Editing a minibinder against a gamma-glutamylcyclotransferase family protein

The target is a gamma-glutamylcyclotransferase family protein, or possibly one domain of it, from an unclassified Catenovulum.

Target sequence: MTNIFTYGSLMYAPVWQTIVAGNYHSEPACLDGFIRYGVKNEEYPVVKPNPQAQTQGLIYFNVNSQDLTRLDIFEGEYYQRQTKNLVLAKGETIQADCYILKPDYYDISDNLDWSIQKFEQVGLQNFLAKYNGFNAIQSQ

The starting binder has 70 residues and three helices: MLSREEIIESLRKATSLIRHKLDRAEFKAAYPVLVAYLDLLDRAPPDLRPEYEREYQELIAEAREAQRRH

Folding the sequences together gives this model.
């Protein structure tokens, strides 16, 4: 059982539910010391260390080991899952695992702020069209 | 609800799709199909699981290696 902090596509139920089977409580949370950037030619973001930055996102609580395996598969090779302190809206600090861009792959980042507004308006639809797993198999 | 034959067909389609996406360097698109492959295995008759789990391990190793090289 592990808390998972999400800061990109996995914050959105249509994406999250494509990957995980379980149902989990979630809350807004802040990851201090990391900045969220876009990925070149992609709809999803990364986070990199930056002591003066913070990244807002969503914690899912008590994710089971089977769903952790699914998330690790989904995130692929560019990210490493690391335990970090997250700050909840009430000011409480809790630990959660976060998918952090590996230094070897920093060059995939466009180093521009990843726009939540753009993702919600356009990027999510494009993301779901590309990354829909089971539906992609059925449509072949 | 899927029949044995439908599960086998879906696993074969998934394999083809994964390799197609890897050939195009569409790595983030390949991984959701790998997740779906694993979910199909969980629903498969137990006698099919050893063969297709071996196939799964080959596919995910292939995807990871291709992504690391990119």
């Amino acid at each position: 059982m592990t808390n998972i902090f999400t800061y990109g596509s996995l914050m959105y139920a249509p994406v999250w539910q494509t990957i995980v089977a379980g149902n989990y409580h979630s809350e807004p949370a802040c990851l201090d010391g990391f900045i969220r950037y876009g990925v070149k030619n992609e709809e999803y973001p990364v986070v990199k260390p930056n002591p003066q930055a913070q990244t807002q996102g969503l914690i899912y609580f008590n994710v089971n080991s089977q769903d952790l395996t699914r998330l690790d598969i989904f995130e692929g090779e560019y990210y490493q899952r690391q335990t970090k302190n997250l700050v909840l809206a009430k000011g409480e600090t809790i630990q959660a695992d976060c998918y952090i861009l590996k230094p070897d792959y920093y060059d995939i980042s466009d180093n521009l702020d990843w726009s939540i507004q753009k993702f919600e308006q356009v990027g999510l639809q494009n993301f779901l069209a590309k990354y829909n797993g089971f539906n992609a198999i059925q449509s072949q | 609800m899927l029949s044995r034959e439908e599960i086998i067909e879906s696993l074969r389609k998934a394999t083809s799709l994964i390799r197609h996406k890897l050939d195009r360097a569409e790595f983030k698109a390949a991984y959701p199909v790998l997740v779906a492959y694993l979910d199909l295995l969980d629903r498969a008759p137990p006698d099919l699981r050893p063969e297709y789990e071996r196939e799964y391990q080959e596919l995910i190793a292939e995807a990871r290696e291709a992504q690391r090289r990119h």

The site includes a target helix bearing R70, I73, F74 and E75, the following loop with E77 and Y78, and a second helix bearing Y131, F134 and I137. All structures and outcomes here are computed, so experiments might show different effects on binding. Each step edits the binder and compares the result with the reference, the best design so far.

Step 1 introduces P32E and Q67R, and the modelled interaction gets much weaker. Binder P32, in helix 2, lies against target F74 and Y131, while Q67, in helix 3, hydrogen-bonds to the backbone of target E77. The variant has no reliable pose. Pressing a carboxylate against aromatic rings is a plausible cost, though either edit could be responsible.

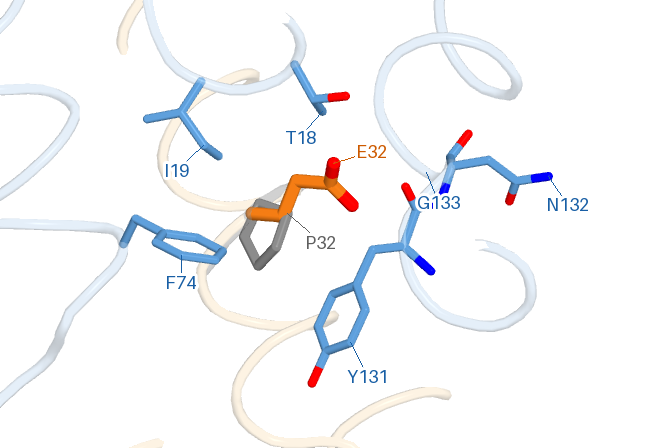
P32E near target F74 and Y131, with the old side chain gray, the new one orange and target residues blue. Throughout, dashed lines are the polar contacts of just the one model drawn; the description keeps to bonds found in a majority of the models.

Step 2, K13N with Y31W, is predicted to be strongly damaging. Binder K13 touches target Q140, and Y31 rests on target I73, F74 and G76. The larger indole may not fit that surface, but no dependable placement emerges to test the idea.

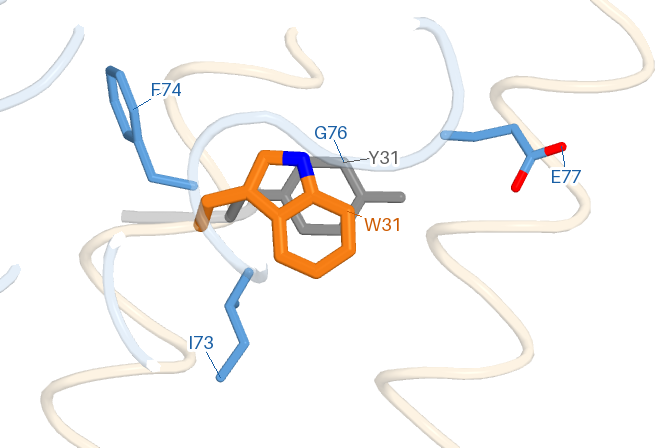
Y31W beside target I73, F74 and G76.

For F27M and P32Y in step 3, the predicted effect is sharply negative. Binder F27 only grazes target Y78, whereas position 32 sits against target F74 and Y131, where another ring may cause crowding. The binding mode again becomes uncertain.

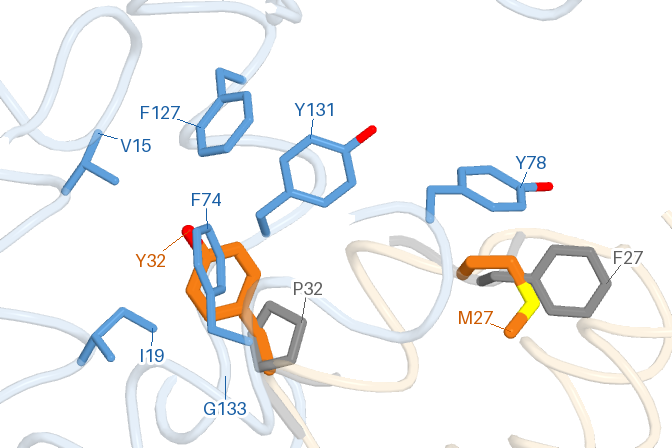
P32Y and F27M overlaid on the reference pose, near target F74, Y78 and Y131.

Step 4 pairs S10G with Q67E and is predicted to be neutral. Binder position 10 is peripheral, and E67 keeps the hydrogen bond to the target E77 backbone and the packing on E77 and Y78, as suits a side chain shaped like glutamine. Some contacts with target G133, A136 and I137 lapse at no evident cost. The starting design remains the reference.

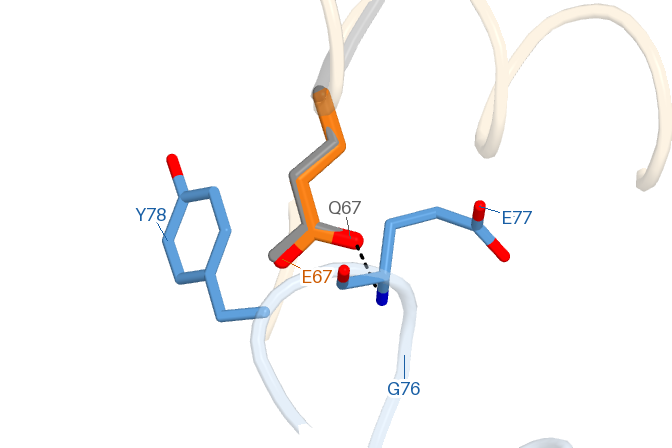
Q67E with target G76, E77 and Y78.

With L11R, P32V and D42E in step 5, the modelled interaction gets stronger. Binder position 11 has no lasting target contact before or after. V32 covers target F74 and Y131 as proline did, and E42 keeps the salt bridge to target R70. Valine is compact and nonpolar and restores a backbone NH to the helix, which may help. The contacts do not explain the improvement, however, and a few elsewhere are lost. All three edits enter the reference.

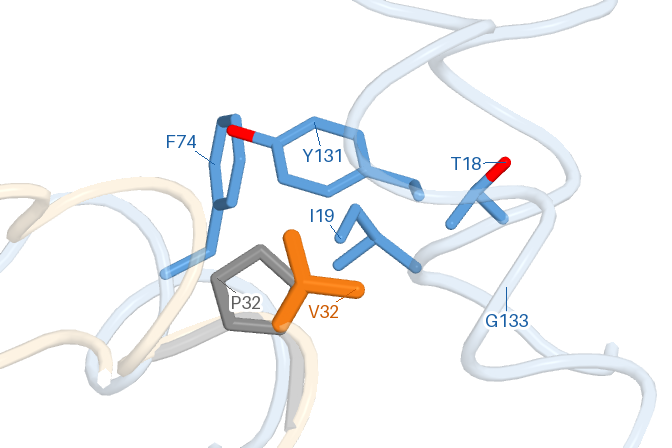
P32V near target I19, F74 and Y131.

Step 6 tries A29P and Q67M, giving a large predicted loss. Binder position 29 shifts from target Y131 to K130, and proline may distort helix 2. M67 still touches target E77 and Y78 but loses glutamine's hydrogen bonding to that loop. Binder I60 also leaves target I73. The reference stands.

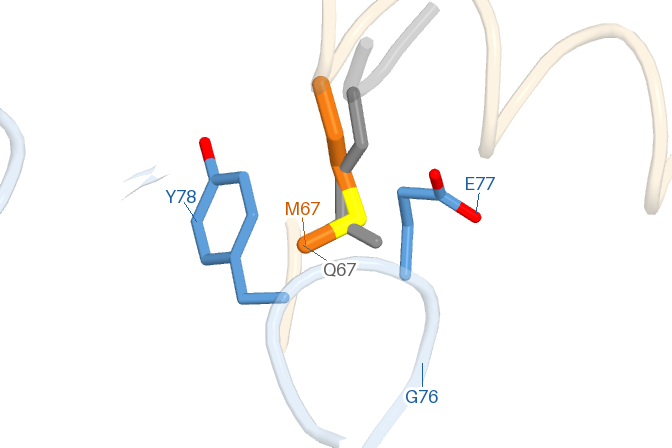
Q67M against target G76, E77 and Y78.

Step 7 combines L2W, A14R and V35A and is predicted to be deleterious. Binder W2 remains marginal, and R14 reaches target I137. A35 still meets target R70 and I73, but offers less nonpolar surface than valine. Binder E42 exchanges its salt bridge with target R70 for a hydrogen bond to target Q66. Thinner packing and the lost charge pair may both matter, and the edits are dropped.

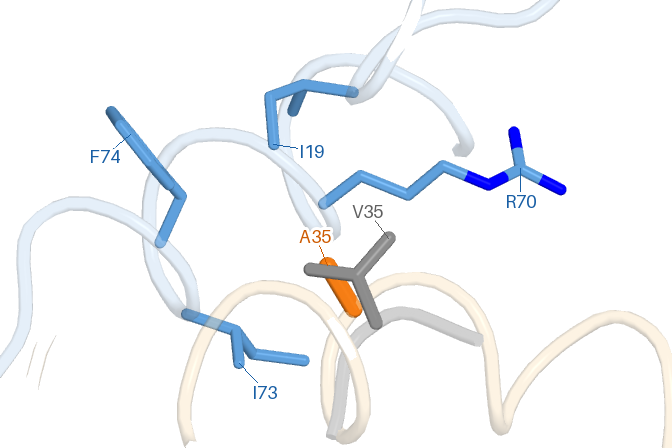
V35A among target I19, R70, I73 and F74.

In step 8, A36V, D39E and L40M make the modelled interaction weaker. Binder position 36 gives up target F134 for Q138, E39 retains the salt bridge to target R70, and position 40 stays at the fringe. The departure from F134 is a possible cause, although no edit is tested alone. None is kept.

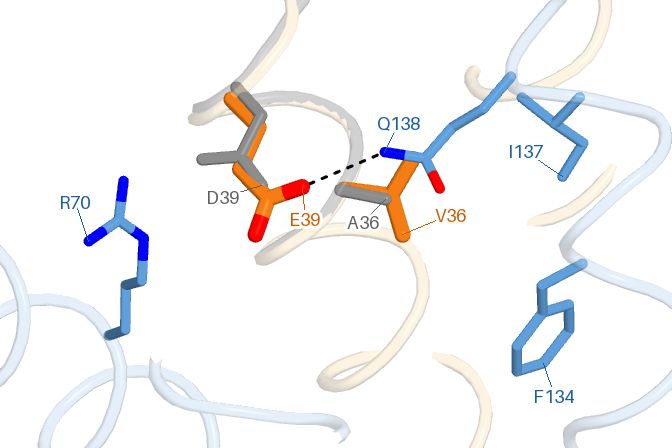
A36V and D39E with target R70, F134, I137 and Q138.

Step 9 brings L17M, D39L and R68W, which are predicted to be severely damaging. Binder position 17 slips from target F134 to G133. L39 touches target R70 but cannot pair with its charge, and W68 lies on target Y105, abandoning arginine's salt bridge to target E77. Losing two charge pairs probably outweighs the new packing, and the reference is unchanged.

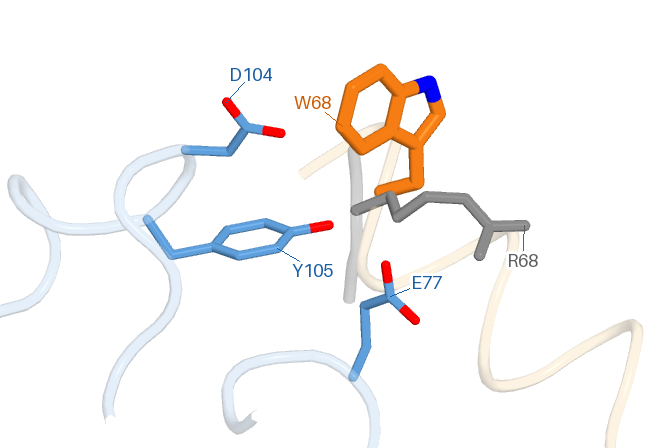
R68W near target E77, D104 and Y105.

The predicted effect of step 10, with K28F, A36G and Q67M, is strongly negative. Binder K28 packs on target Y44 and F74, hydrogen-bonds to the F74 backbone and forms a salt bridge with target E75. Phenylalanine can supply neither polar interaction. Glycine removes the methyl group facing target F134, and methionine again replaces a hydrogen-bonding amide. No convincing complex results.

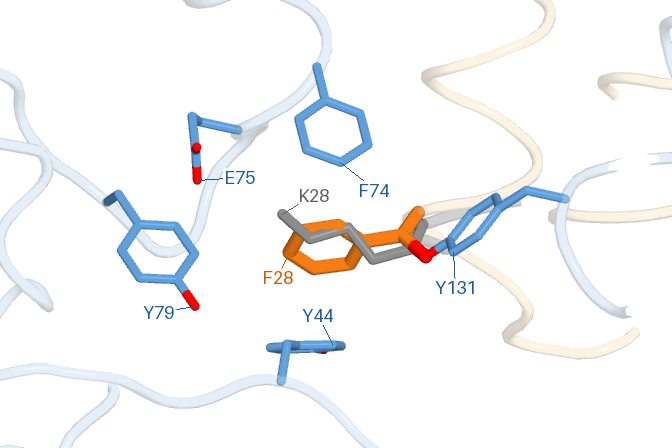
K28F beside target Y44, F74, E75 and Y131.

Step 11 makes A14M, K28F and R64H, for another large predicted loss. Binder A14 hardly meets the target, but R64 hydrogen-bonds to the backbone of target D72 and G76, which the shorter histidine may not reach. The pose is again unresolved. K28F is shared with the previous step, making it a suspect without isolating it.

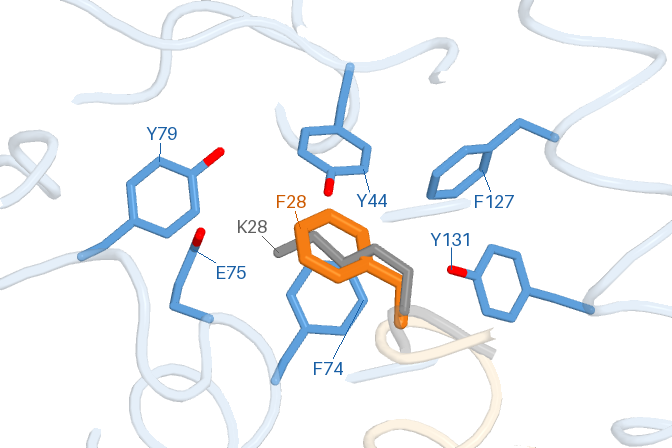
K28F among target Y44, F74, E75 and F127.

Under L2H, K28W and V35L in step 12, the modelled interaction gets weaker. Binder H2 hydrogen-bonds to the backbone of target Q140, L35 adds target I19 to its neighbours, and W28 spreads over target F74, F127, K130 and Y131. Yet lysine's polar bonds are gone, as are the binder's E42 salt bridge and A36 packing. Broad aromatic contact seems to preserve a pose without repaying these losses, so the reference stays.

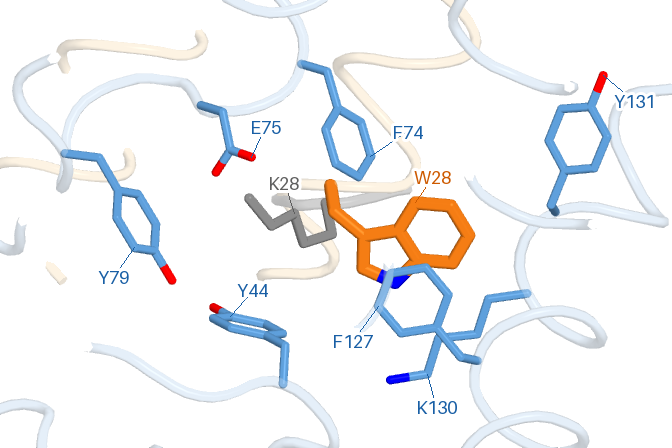
K28W with target F74, E75, F127, K130 and Y131.

Step 13 introduces K13R, F27N and K28N and is predicted to be highly deleterious. Binder K13 touches target I137, and F27 skims target Y78. Asparagine at 28 is polar but short and uncharged, so it cannot reproduce the salt bridge to target E75. The variant cannot be placed with confidence, and replacing F27 might also disturb the binder's fold.

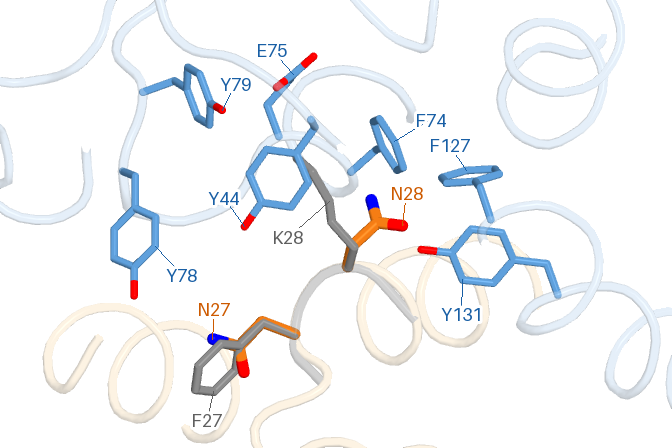
K28N and F27N overlaid on the reference pose, near target Y44, F74, E75 and Y78.

Step 14, comprising A36Y, Y52F and E53D, yields a predicted gain. Where binder A36 touched only target F134, tyrosine extends across F134, I137 and Q138. Binder L17 gains packing, and K21 hydrogen-bonds to the backbone of target K130. Unlike valine in step 8, the ring reaches Q138 while holding F134. This is the likeliest explanation, though positions 52 and 53, which make no persistent target contact, could act indirectly. The variant becomes the reference.

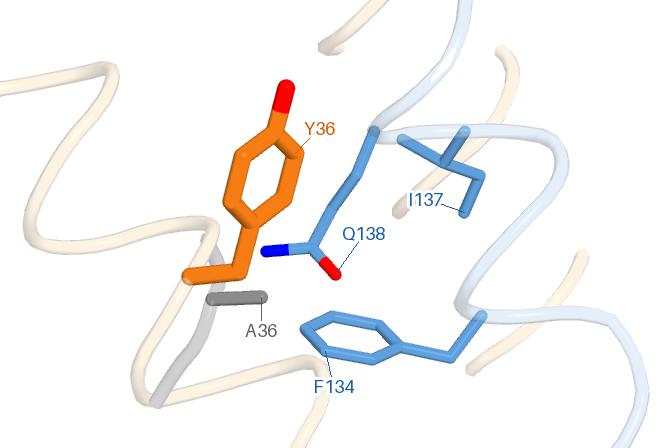
A36Y alongside target F134, I137 and Q138.

In step 15, S10G and Y56L are predicted to be beneficial. Binder S10 and Y56 only brush target I137 and I73, respectively, and neither replacement stays in contact. The interface offers no clear explanation, so the effect may arise within the binder. S10G also appeared in the neutral step 4, but with a different partner and background. Both edits are carried forward.

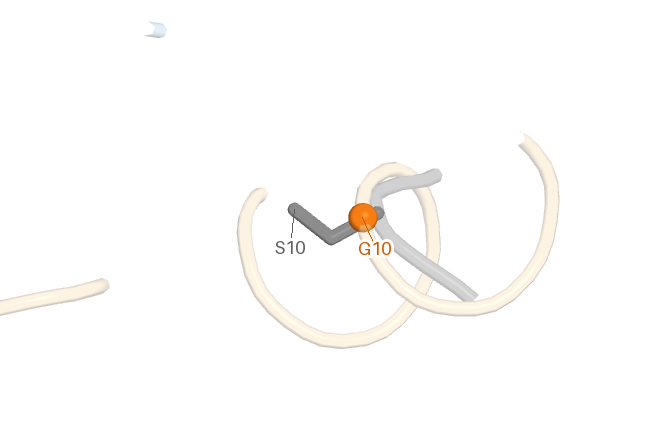
S10G, with no target residue near enough to be drawn.

Step 16 tests L17V and I60V, which are predicted to be tolerated, with little change. Binder V17 keeps target F134 and also touches I137, while V60 still packs on target I73. Smaller nonpolar side chains appear adequate here, and the reference is retained.

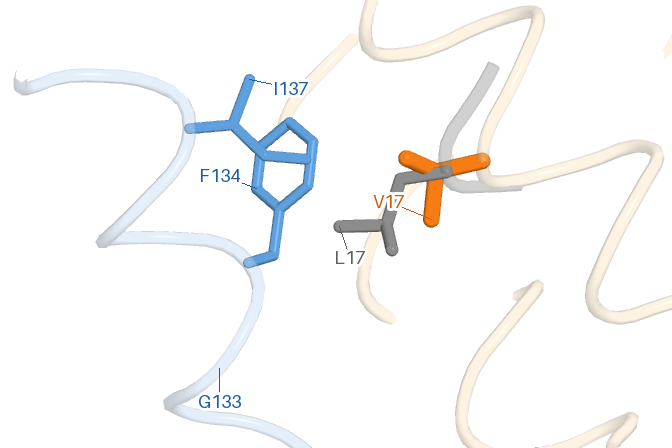
L17V near target G133, F134 and I137.

The best design is that of step 15, carrying S10G, L11R, P32V, A36Y, D42E, Y52F, E53D and Y56L. Its interface is confidently modelled, and it is predicted to bind much more strongly than the start.

Final sequence: MLSREEIIEGRRKATSLIRHKLDRAEFKAAYVVLVYYLDLLERAPPDLRPEFDRELQELIAEAREAQRRH

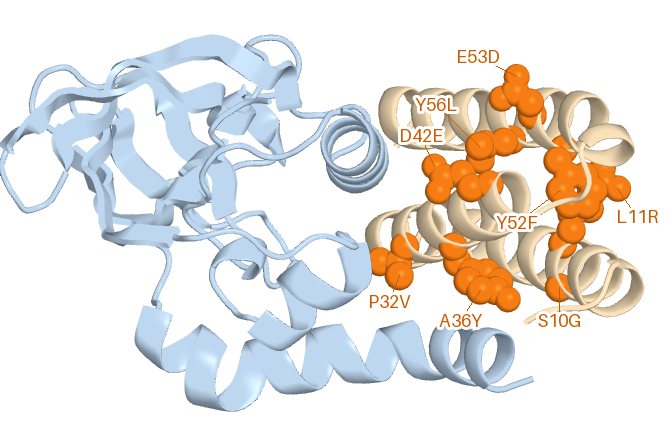
The final complex, with the target pale blue, the binder pale orange and side chains that differ from the start as orange spheres.

The predictions favor a binder whose second helix covers the target's nonpolar surface: Y31 on target I73 and F74, a compact residue such as valine at 32 on target F74 and Y131, alanine at 29 on Y131, and valine at 35 on target I19 and I73. Tyrosine at 36 suits target F134 and Q138, while binder positions 17 and 60 accept modest aliphatic side chains.

Around that patch, they favor complementary polar groups: binder K28 for target E75 and the F74 backbone, acids at 39 and 42 for target R70, arginines at 64 and 68 for the target D72 backbone and E77, and glutamine or glutamate at 67 for the E77 backbone. They disfavor designs that replace K28, put a charge or large ring at 32, place proline at 29, or trade these polar groups for hydrophobic bulk. Because edits always came in combination, each preference remains an inference.